Reading an antibody interface on a DtxR-type domain

A lysine, with its long stem and positively charged tip, sits in a loop between two strands of our target, an HTH dtxR-type domain-containing protein from Nitrososphaerota. The binder is an antibody Fv, with heavy and light chains each numbered sequentially. Nothing here is measured in a lab: structures and binding outcomes alike are computed predictions.

The target: MDILKEEALFVGTAEAEHVEMYLKAIWHIRERGEDVKISTIAKMLNIRKPSVFQMLKKLNAKDLVEYNKAGVTLTEEGEKIGSSMMRNSRLLGNLDG

The starting antibody: VH: QVQLVQSGAEVKKPGASVKVSCKASGYTFTDYYMHWVRQAPGQRLEWMGDIEPDFVLIGYNQKFKGRVTITRDTSASTAYMELSSLRSEDTAVYYCARNGYAAPASWGQGTLVTVSS VL: DIVMTQSPLSLPVTPGEPASISCRSRQSLVYSGGENALAWYLQKPGQSPQLLIYKVSNRASGVPDRFSGSGSGTDFTLKISRVEAEDVGVYYCFQLVDKESTFGGGTKLEIK

In silico complex, binder last:
């Protein structure tokens, strides 16, 4: 995470990259055939579980994911972002590490 | 292997309460929803409620009108279901079931609760 | 809550023959992302229910491939390509879309 993105002009950009990071993580976990759990997302992103939970609520409010007892799933729009960014992004480097 | 071990059978009088426990082992207790389901003799399965045990997200079947309370003790890896103001029609086998991928997948052995005067 | 209606209520089947069980919901089971949170269970006599199918068509671990699920929206089907004696029991559909999850009324499969 680049601290420069916390400046006023870059705050919106940093939030967008943060959103994309979560959507890519969810997409990747699902593509591995694994349950999309808060604990798995937290481990993959090296973020604490309460922060993951708060972000999932925000993503749900933005209609990018659904989080309920059926699990964490991507909406149609979340799917487009998650799959597209994994295929085309050079900014992510190697998230598999 | 996932195991869900429930408390033993109970006999209760109308108006009393019962609290059934479900002790989990073989997995990380806080990673999965726990469901409570009952079955009266000869009847269909009936969902009573569920809990996400890490953040305490609880859902209830409105049929029970607040008579059901679902709780958990994470240090004991144990979920609880308490049914109050018991009636004879509450005679049933009560099951706990851990959510797998998007559905209850592992079930306890069931707890028979008999309500009679 | 979402009412789930199963048919038939009773299904006598000759061993080796196919069987088909219908589950209809009063409301769509599609949630965001286009997925349907619909599961199928078998409860054999004297046993706890066991999961057969989750998310409409995915077999749970250890479930034979003669079991398959299909459908979307409000109409769902469980098929058994060749019924065996061990398949006897009551089959239930189950939804996890609504805040209040619900089971279907059950279909009793019997060998004839």
């Amino acid at each position: 995470m680049d601290i420069l993105k916390e400046e006023a002009l870059f705050v919106g950009t940093a939030e967008a990259e943060h959103v994309e990071m979560y959507l890519k993580a969810i997409w990747h976990i699902r593509e591995r055939g694994e349950d999309v759990k808060i604990s798995t997302i937290a481990k993959m992103l090296n973020i604490r579980k309460p922060s993951v939970f708060q972000m999932l609520k925000k993503l749900n409010a933005k209609d990018l994911v659904e989080y309920n007892k059926a699990g964490v799933t991507l909406t149609e729009e979340g799917e487009k972002i998650g799959s597209s960014m994994m295929r085309n992004s050079r900014l992510l480097g190697n998230l598999d590490g | 292997q996932v195991q869900l071990v429930q408390s033993g059978a109970e006999v209760k009088k109308p108006g009393a309460s019962v609290k059934v426990s479900c002790k989990a082992s073989g997995y990380t207790f806080t990673d999965y929803y726990m469901h409570w389901v009952r079955q009266a003799p000869g009847q269909r399965l009936e969902w009573m409620g569920d809990i996400e045990p890490d953040f305490v997200l609880i859902g209830y079947n409105q049929k029970f009108k607040g008579r059901v309370t679902i709780t958990r003790d994470t240090s004991a890896s144990t979920a609880y279901m308490e049914l109050s103001s018991l009636r004879s029609e509450d005679t049933a086998v009560y099951y706990c079931a851990r959510n797998g991928y998007a559905a209850p997948a592992s079930w306890g052995q069931g707890t028979l609760v008999t309500v009679s005067s | 809550d979402i009412v789930m209606t199963q048919s038939p209520l009773s299904l006598p089947v000759t061993p080796g023959e196919p069987a088909s069980i219908s589950c209809r919901s009063r409301q769509s089971l599609v949630y965001s992302g286009g997925e349907n949170a619909l599961a199928w269970y078998l409860q054999k006599p004297g046993q706890s229910p066991q999961l057969l199918i989750y998310k409409v068509s995915n077999r749970a671990s250890g479930v034979p491939d003669r079991f398959s699920g299909s459908g979307s929206g409000t109409d769902f089907t469980l098929k058994i390509s060749r019924v065996e004696a061990e398949d006897v029991g009551v089959y239930y559909c189950f939804q996890l879309v609504d805040k209040e999850s619900t089971f279907g009324g059950g279909t009793k499969l019997e060998i004839k």

Each trial changes the working design, meaning the best so far, and is compared with it. At the outset, the antibody has no reliable modelled position on the target.

1. Heavy Asp31 and light Ser101 are polar loop residues with no dependable contacts. True or false: heavy p.Asp31Leu/light p.Ser101Leu weakens predicted binding. True, it becomes weaker. The antibody still has no settled position, so contacts cannot explain the decline or divide it between the leucines. The starting design stays.

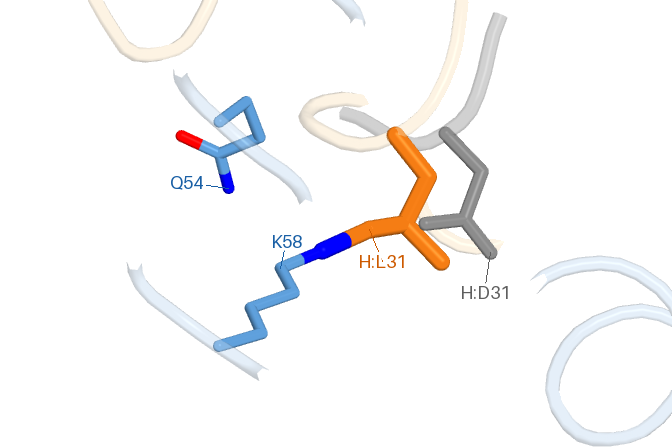
Heavy p.Asp31Leu near target Gln54 and Lys58, with the old binder laid onto the new pose; in close-ups, old side chains are gray, new ones orange and target residues blue. Throughout, dashed lines are the polar contacts of just the one model drawn; the description keeps to bonds found in a majority of the models.

2. Heavy Asp50, in CDR-H2, likewise has no known partner. What is the predicted binding consequence of heavy p.Asp50Asn? Decline. Asparagine keeps the size and drops the negative charge, but without a trustworthy pose we cannot see why that matters. Aspartate remains.

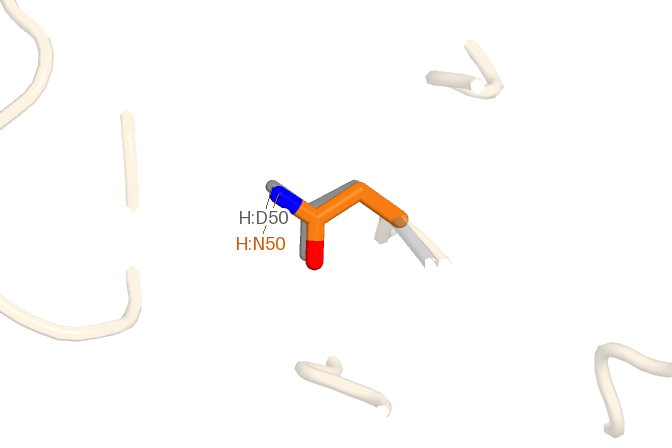
Heavy p.Asp50Asn, with the old binder laid onto the new pose and no target residue close enough to draw.

3. Heavy Tyr33, in CDR-H1, has no assignable contacts either. Is the heavy p.Tyr33Trp variant a weaker or stronger predicted partner for the target? Far stronger, it appears. A credible complex emerges, with tryptophan hydrogen bonding to target Tyr67 and resting against target Asn68 and Lys69. Its broad double ring probably covers this strand and loop while its ring NH offers a hydrogen bond donor. This becomes the working design.

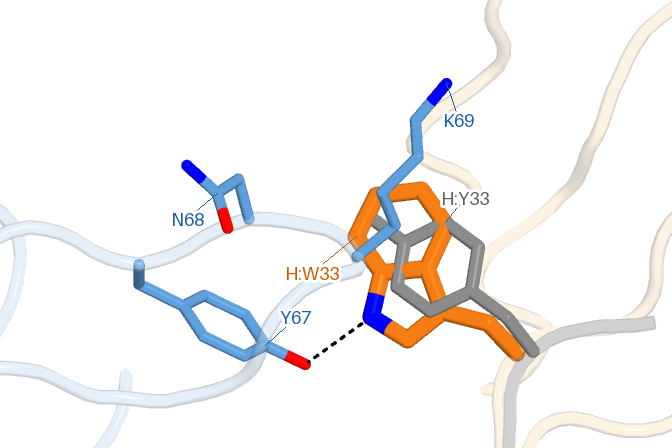
Heavy p.Tyr33Trp with target Tyr67, Asn68 and Lys69.

4. Heavy Trp33 holds those contacts, while heavy Leu57 lies against target Phe53 and Tyr67. If heavy p.Trp33Tyr/p.Leu57Ile were made, would predicted binding suffer? Yes, badly, and the pose becomes uncertain again. Undoing the tryptophan is the likely cause, although isoleucine branches closer to the backbone than leucine and could also fit the two target rings poorly. Neither substitution is kept.

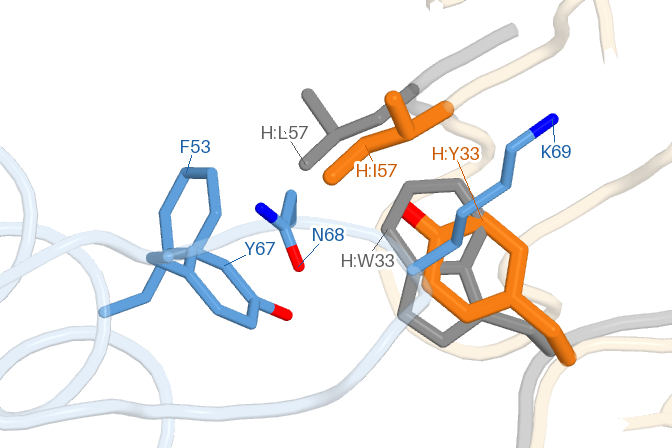
Heavy p.Trp33Tyr/p.Leu57Ile with target Phe53, Tyr67, Asn68 and Lys69.

5. Heavy Asn99, in CDR-H3, hydrogen bonds to the backbone of target Lys69. Before heavy p.Asn99Gln goes on an order sheet, is it expected to hurt binding? Yes, severely. No reliable complex remains. Glutamine carries the same amide one carbon farther out, and a backbone partner has little freedom to move, so the extra reach plausibly spoils the fit. Asparagine stays.

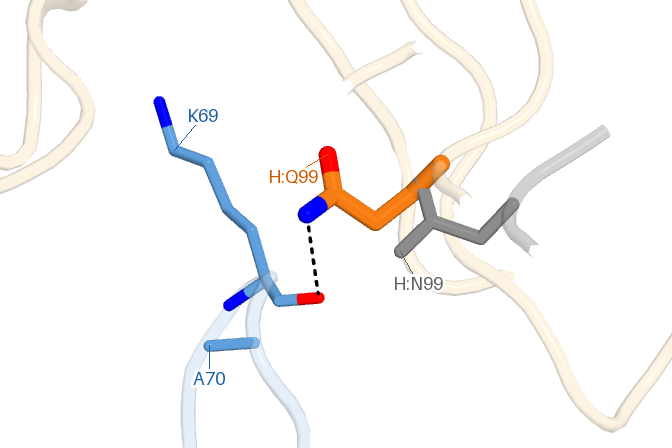
Heavy p.Asn99Gln with target Lys69 and Ala70.

6. Heavy Ala102 only grazes target Ala70. True or false: heavy p.Ala102Leu weakens predicted binding. False, it becomes stronger. Leucine sits against Ala70, probably filling nonpolar space that a methyl group cannot reach. The light chain adjusts too: its Tyr31 leaves target Ala70, and its Ser32 trades a hydrogen bond to target Thr73 for one to target Glu79. The leucine joins the working design.

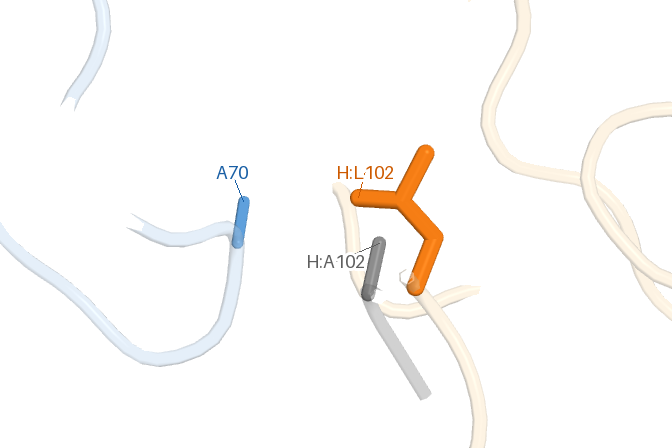
Heavy p.Ala102Leu with target Ala70.

7. Heavy Trp33 now lies along target Tyr67, Asn68 and Lys69, still hydrogen bonding to Tyr67. What verdict describes the predicted binding effect of heavy p.Trp33Tyr alone? Decline, and a steep one. The pose is lost even with heavy Leu57 intact and heavy Leu102 present. Being aromatic is apparently not enough, perhaps because a single ring covers less surface and places its polar group differently. Tryptophan is retained.

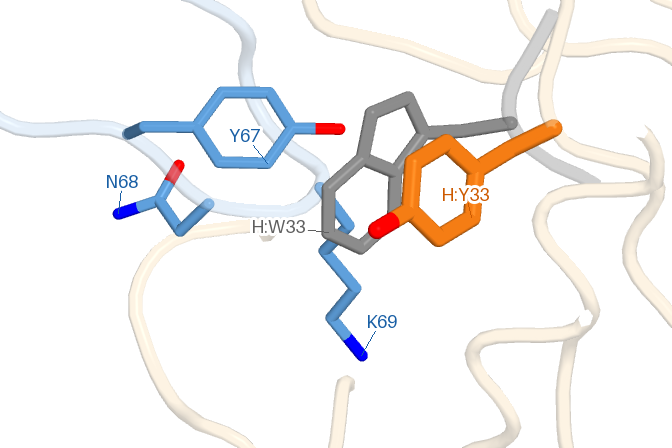
Heavy p.Trp33Tyr with target Tyr67, Asn68 and Lys69.

8. Heavy Asp54 forms a salt bridge with target Lys49, and the backbone of light Gly33 hydrogen bonds to target Glu79. Does heavy p.Asp54Glu/light p.Gly33Pro make a weaker or stronger predicted partner? Stronger, it seems. The longer glutamate keeps the bridge and also lies against Lys49. Proline, which has no backbone NH, nestles against Glu79 instead and may stiffen its loop. Light Ser32 loses its contacts with target Thr73, Leu74 and Glu79. Both substitutions are carried forward, with no way to separate their contributions.

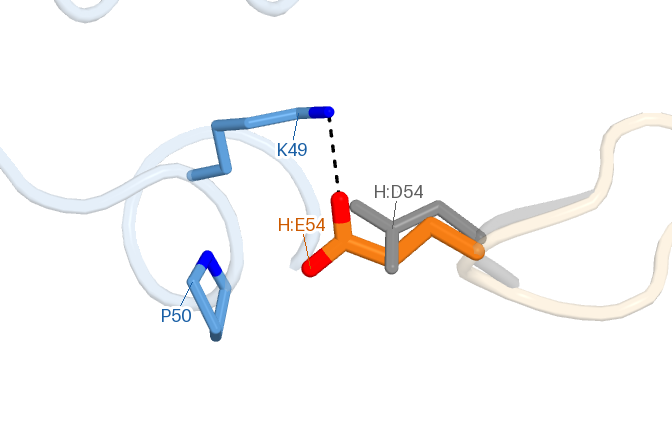
Heavy p.Asp54Glu with target Lys49 and Pro50.

9. Heavy Trp33 still spans target Tyr67 through Lys69. Would modelled binding suffer with heavy p.Trp33Arg? Yes, greatly, leaving no dependable pose. Arginine is large and can donate hydrogen bonds, but its flexible chain is probably a poor replacement for a rigid ring system. It also brings positive charge toward target Lys69. The working design is unchanged.

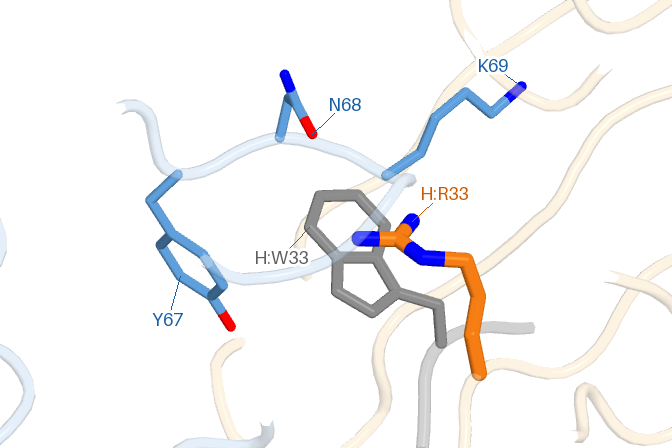
Heavy p.Trp33Arg with target Tyr67, Asn68 and Lys69.

10. The same heavy Trp33 touches target Lys69, and target Lys37 is nearby. Before ordering heavy p.Trp33Glu, should we expect it to hurt binding? Yes, heavily. The model cannot place this variant with confidence. An acid might seem suited to those lysines, yet both charges fare poorly here, suggesting that tryptophan's shape and surface matter more. Glutamate is dropped.

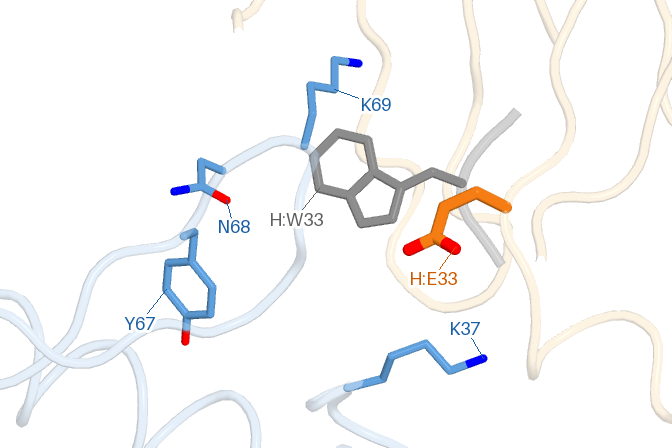
Heavy p.Trp33Glu with target Lys37, Tyr67, Asn68 and Lys69.

11. Heavy Tyr101 covers target Gly33, Glu34 and Asp35 and hydrogen bonds to the Glu34 backbone, while light Ser32 now hydrogen bonds to target Arg30. True or false: heavy p.Tyr101Asn/light p.Ser32Arg weakens predicted binding. True, by a wide margin. Asparagine merely brushes Asp35, and the new arginine presses against Arg30, putting like charges together. Heavy Thr30 also loses its backbone hydrogen bond to target Lys49. Lost coverage and repulsion could each contribute, and neither substitution is adopted.

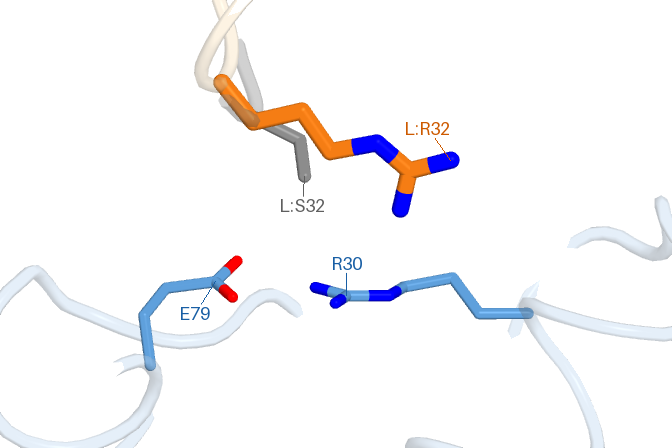
Light p.Ser32Arg with target Arg30 and Glu79.

12. Light Tyr31 leans on target Thr73, and heavy Trp33 on target Tyr67 through Lys69. What does heavy p.Trp33Asn/light p.Tyr31Thr do to predicted binding? Decline, a large one, with no credible pose left. Two aromatic residues give way to small polar ones. The other replacements of Trp33 suggest that losing it would be enough, so we learn little about light Tyr31. Both aromatics stay.

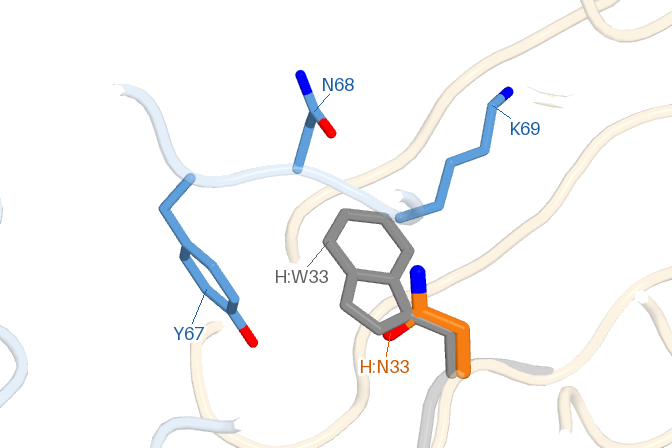
Heavy p.Trp33Asn with target Tyr67, Asn68 and Lys69, the variant laid onto the earlier design's pose.

13. Heavy Tyr101 rests on the target loop from Gly33 to Asp35 and bonds to its backbone. Is heavy p.Tyr101His a weaker or stronger partner in the model? Weaker, it appears. Histidine makes only glancing contact with Asp35, and heavy Trp33 no longer lies against target Tyr67. A new salt bridge from light Lys55 to target Asp35 does not make up the difference. Like asparagine, histidine seems too short to cover this loop, so tyrosine is kept.

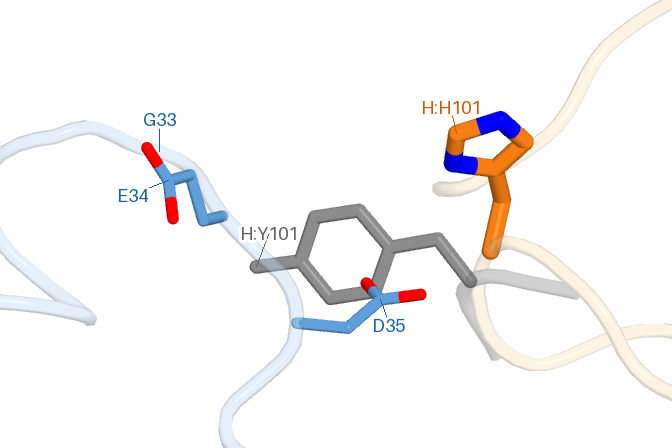
Heavy p.Tyr101His with target Gly33, Glu34 and Asp35.

14. Light Ser32 hydrogen bonds to target Arg30, and light Lys99 uses its backbone to bond to target Lys69. If light p.Ser32Pro/p.Lys99Leu were made, would predicted binding suffer? Yes, it would. Leucine preserves the backbone bond, while proline gives up Arg30 and settles against target Thr73. Light Tyr31 gains hydrogen bonds to target Glu66 and Asn68, but heavy Tyr101 slips off target Gly33. With gains and losses mixed, the contacts give no clear explanation. The pair is discarded.

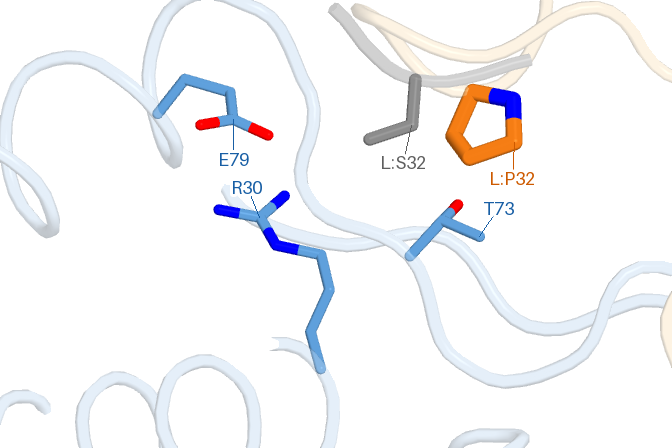
Light p.Ser32Pro with target Arg30, Thr73 and Glu79.

15. Heavy Asp31 touches target Ser39 and forms a salt bridge with target Lys49. Heavy Phe55 fits among target Ile38, Lys49, Pro50 and Phe53. Before we order heavy p.Asp31Arg/p.Phe55Tyr, is it predicted to hurt binding? Yes, sharply, and the antibody can no longer be placed reliably. Arginine reverses the charge facing Lys49, while tyrosine adds a hydroxyl to a largely nonpolar patch. Either could be responsible, and both are set aside.

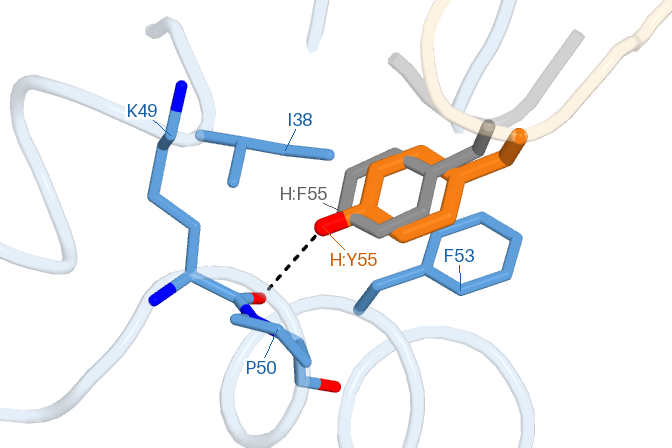
Heavy p.Phe55Tyr with target Ile38, Lys49, Pro50 and Phe53.

16. Heavy Asp50 lies against target Lys69 and forms a salt bridge with it. True or false: heavy p.Asp50Glu weakens predicted binding. False; it barely shifts. Glutamate keeps both interactions, and Lys69 gains contact with heavy His35 and a hydrogen bond to the backbone of light Asp98. The flexible lysine can presumably accommodate an acid of either length. With no clear gain, the working design keeps aspartate.

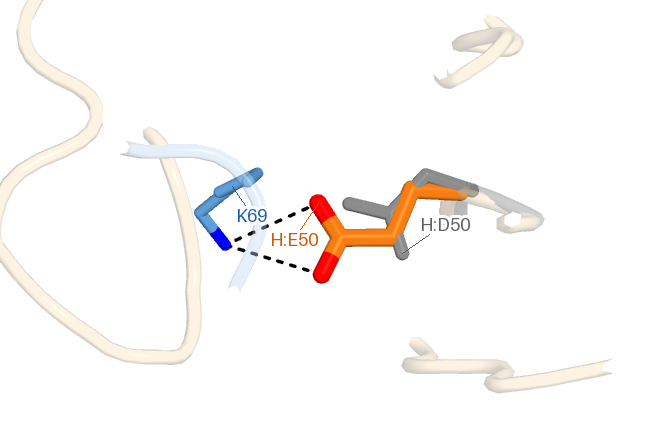
Heavy p.Asp50Glu with target Lys69.

17. Heavy Tyr32 rests against target Lys37, and heavy Leu102 against target Ala70. Which word sums up the predicted binding effect of heavy p.Tyr32Leu/p.Leu102Pro? Decline, and a substantial one. The new leucine scarcely reaches Lys37, though proline still meets Ala70. Heavy Asp31 gains a salt bridge to target Lys37, and heavy Glu52 a hydrogen bond to target Tyr67, but heavy Trp33 and Thr30 lose their hydrogen bonds to target Tyr67 and Lys49, respectively. Removing the ring or constraining CDR-H3 may unsettle these neighbors. Neither substitution is kept.

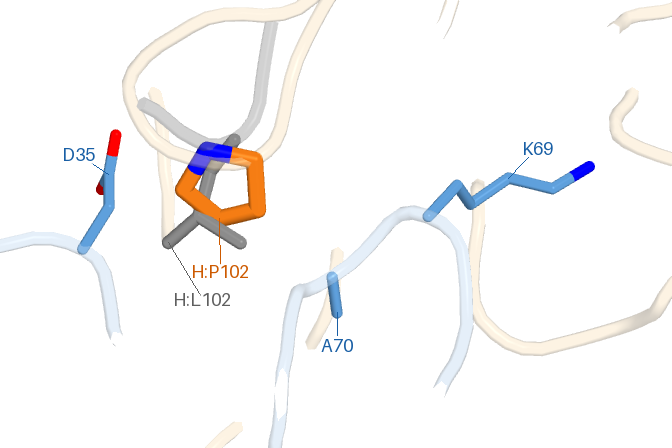
Heavy p.Leu102Pro with target Asp35, Lys69 and Ala70.

18. Heavy Phe55 contacts target Ile38, Lys49, Pro50 and Phe53. Is heavy p.Phe55Arg predicted to be a weaker or stronger partner? Much weaker, it appears, with no convincing pose. Arginine puts a charged group into a greasy patch beside a lysine of like charge. This substitution stands alone, so it supports the inference that the patch prefers a nonpolar side chain. Phenylalanine stays.

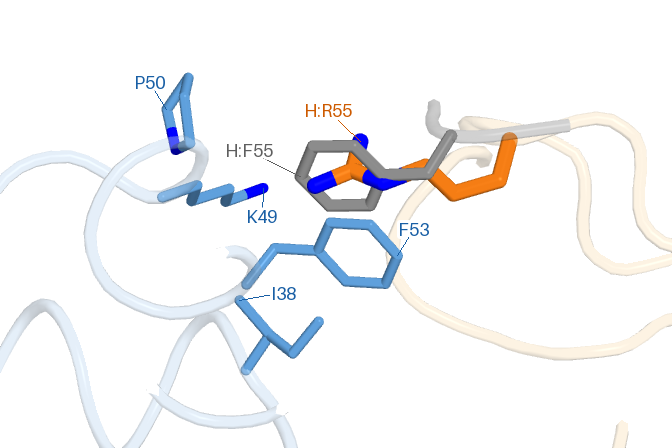
Heavy p.Phe55Arg with target Ile38, Lys49, Pro50 and Phe53.

The best design overall is the one from trial 8, carrying heavy p.Tyr33Trp/p.Asp54Glu/p.Ala102Leu and light p.Gly33Pro. Its predicted binding is far better than that of the starting antibody, and its interface is modelled with confidence.

The final antibody: VH: QVQLVQSGAEVKKPGASVKVSCKASGYTFTDYWMHWVRQAPGQRLEWMGDIEPEFVLIGYNQKFKGRVTITRDTSASTAYMELSSLRSEDTAVYYCARNGYLAPASWGQGTLVTVSS VL: DIVMTQSPLSLPVTPGEPASISCRSRQSLVYSPGENALAWYLQKPGQSPQLLIYKVSNRASGVPDRFSGSGSGTDFTLKISRVEAEDVGVYYCFQLVDKESTFGGGTKLEIK

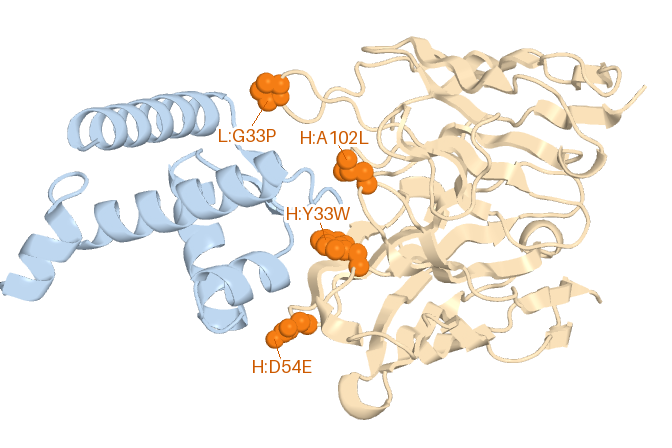
The whole final complex, with the target in pale blue, the binder in pale orange and side chains that differ from the start as orange spheres.

What does this target want from a binder? Above all, the predictions favor tryptophan at heavy 33, spanning target Tyr67 through Lys69. Around target Lys69, they favor an acid of either length at heavy 50 and the short amide of heavy Asn99 for its backbone. Leucine at heavy 102 covers neighboring target Ala70 better than alanine does.

Elsewhere, the favored design sets heavy Phe55 on the nonpolar patch around target Phe53 and heavy Tyr101 across the target loop from Gly33 to Asp35. Acids at heavy 31 and 54 flank target Lys49, heavy Tyr32 meets target Lys37, and light Pro33 meets target Glu79, though these positions were only changed in pairs.

The predictions argue against replacing the tryptophan, lengthening heavy Asn99, shrinking heavy Tyr101 or putting arginine at heavy 55. More tentatively, they discourage positive charge facing target Lys49 or Arg30. Extra polar contacts alone do not ensure better predicted binding, so preserve the fit of the aromatic side chains first.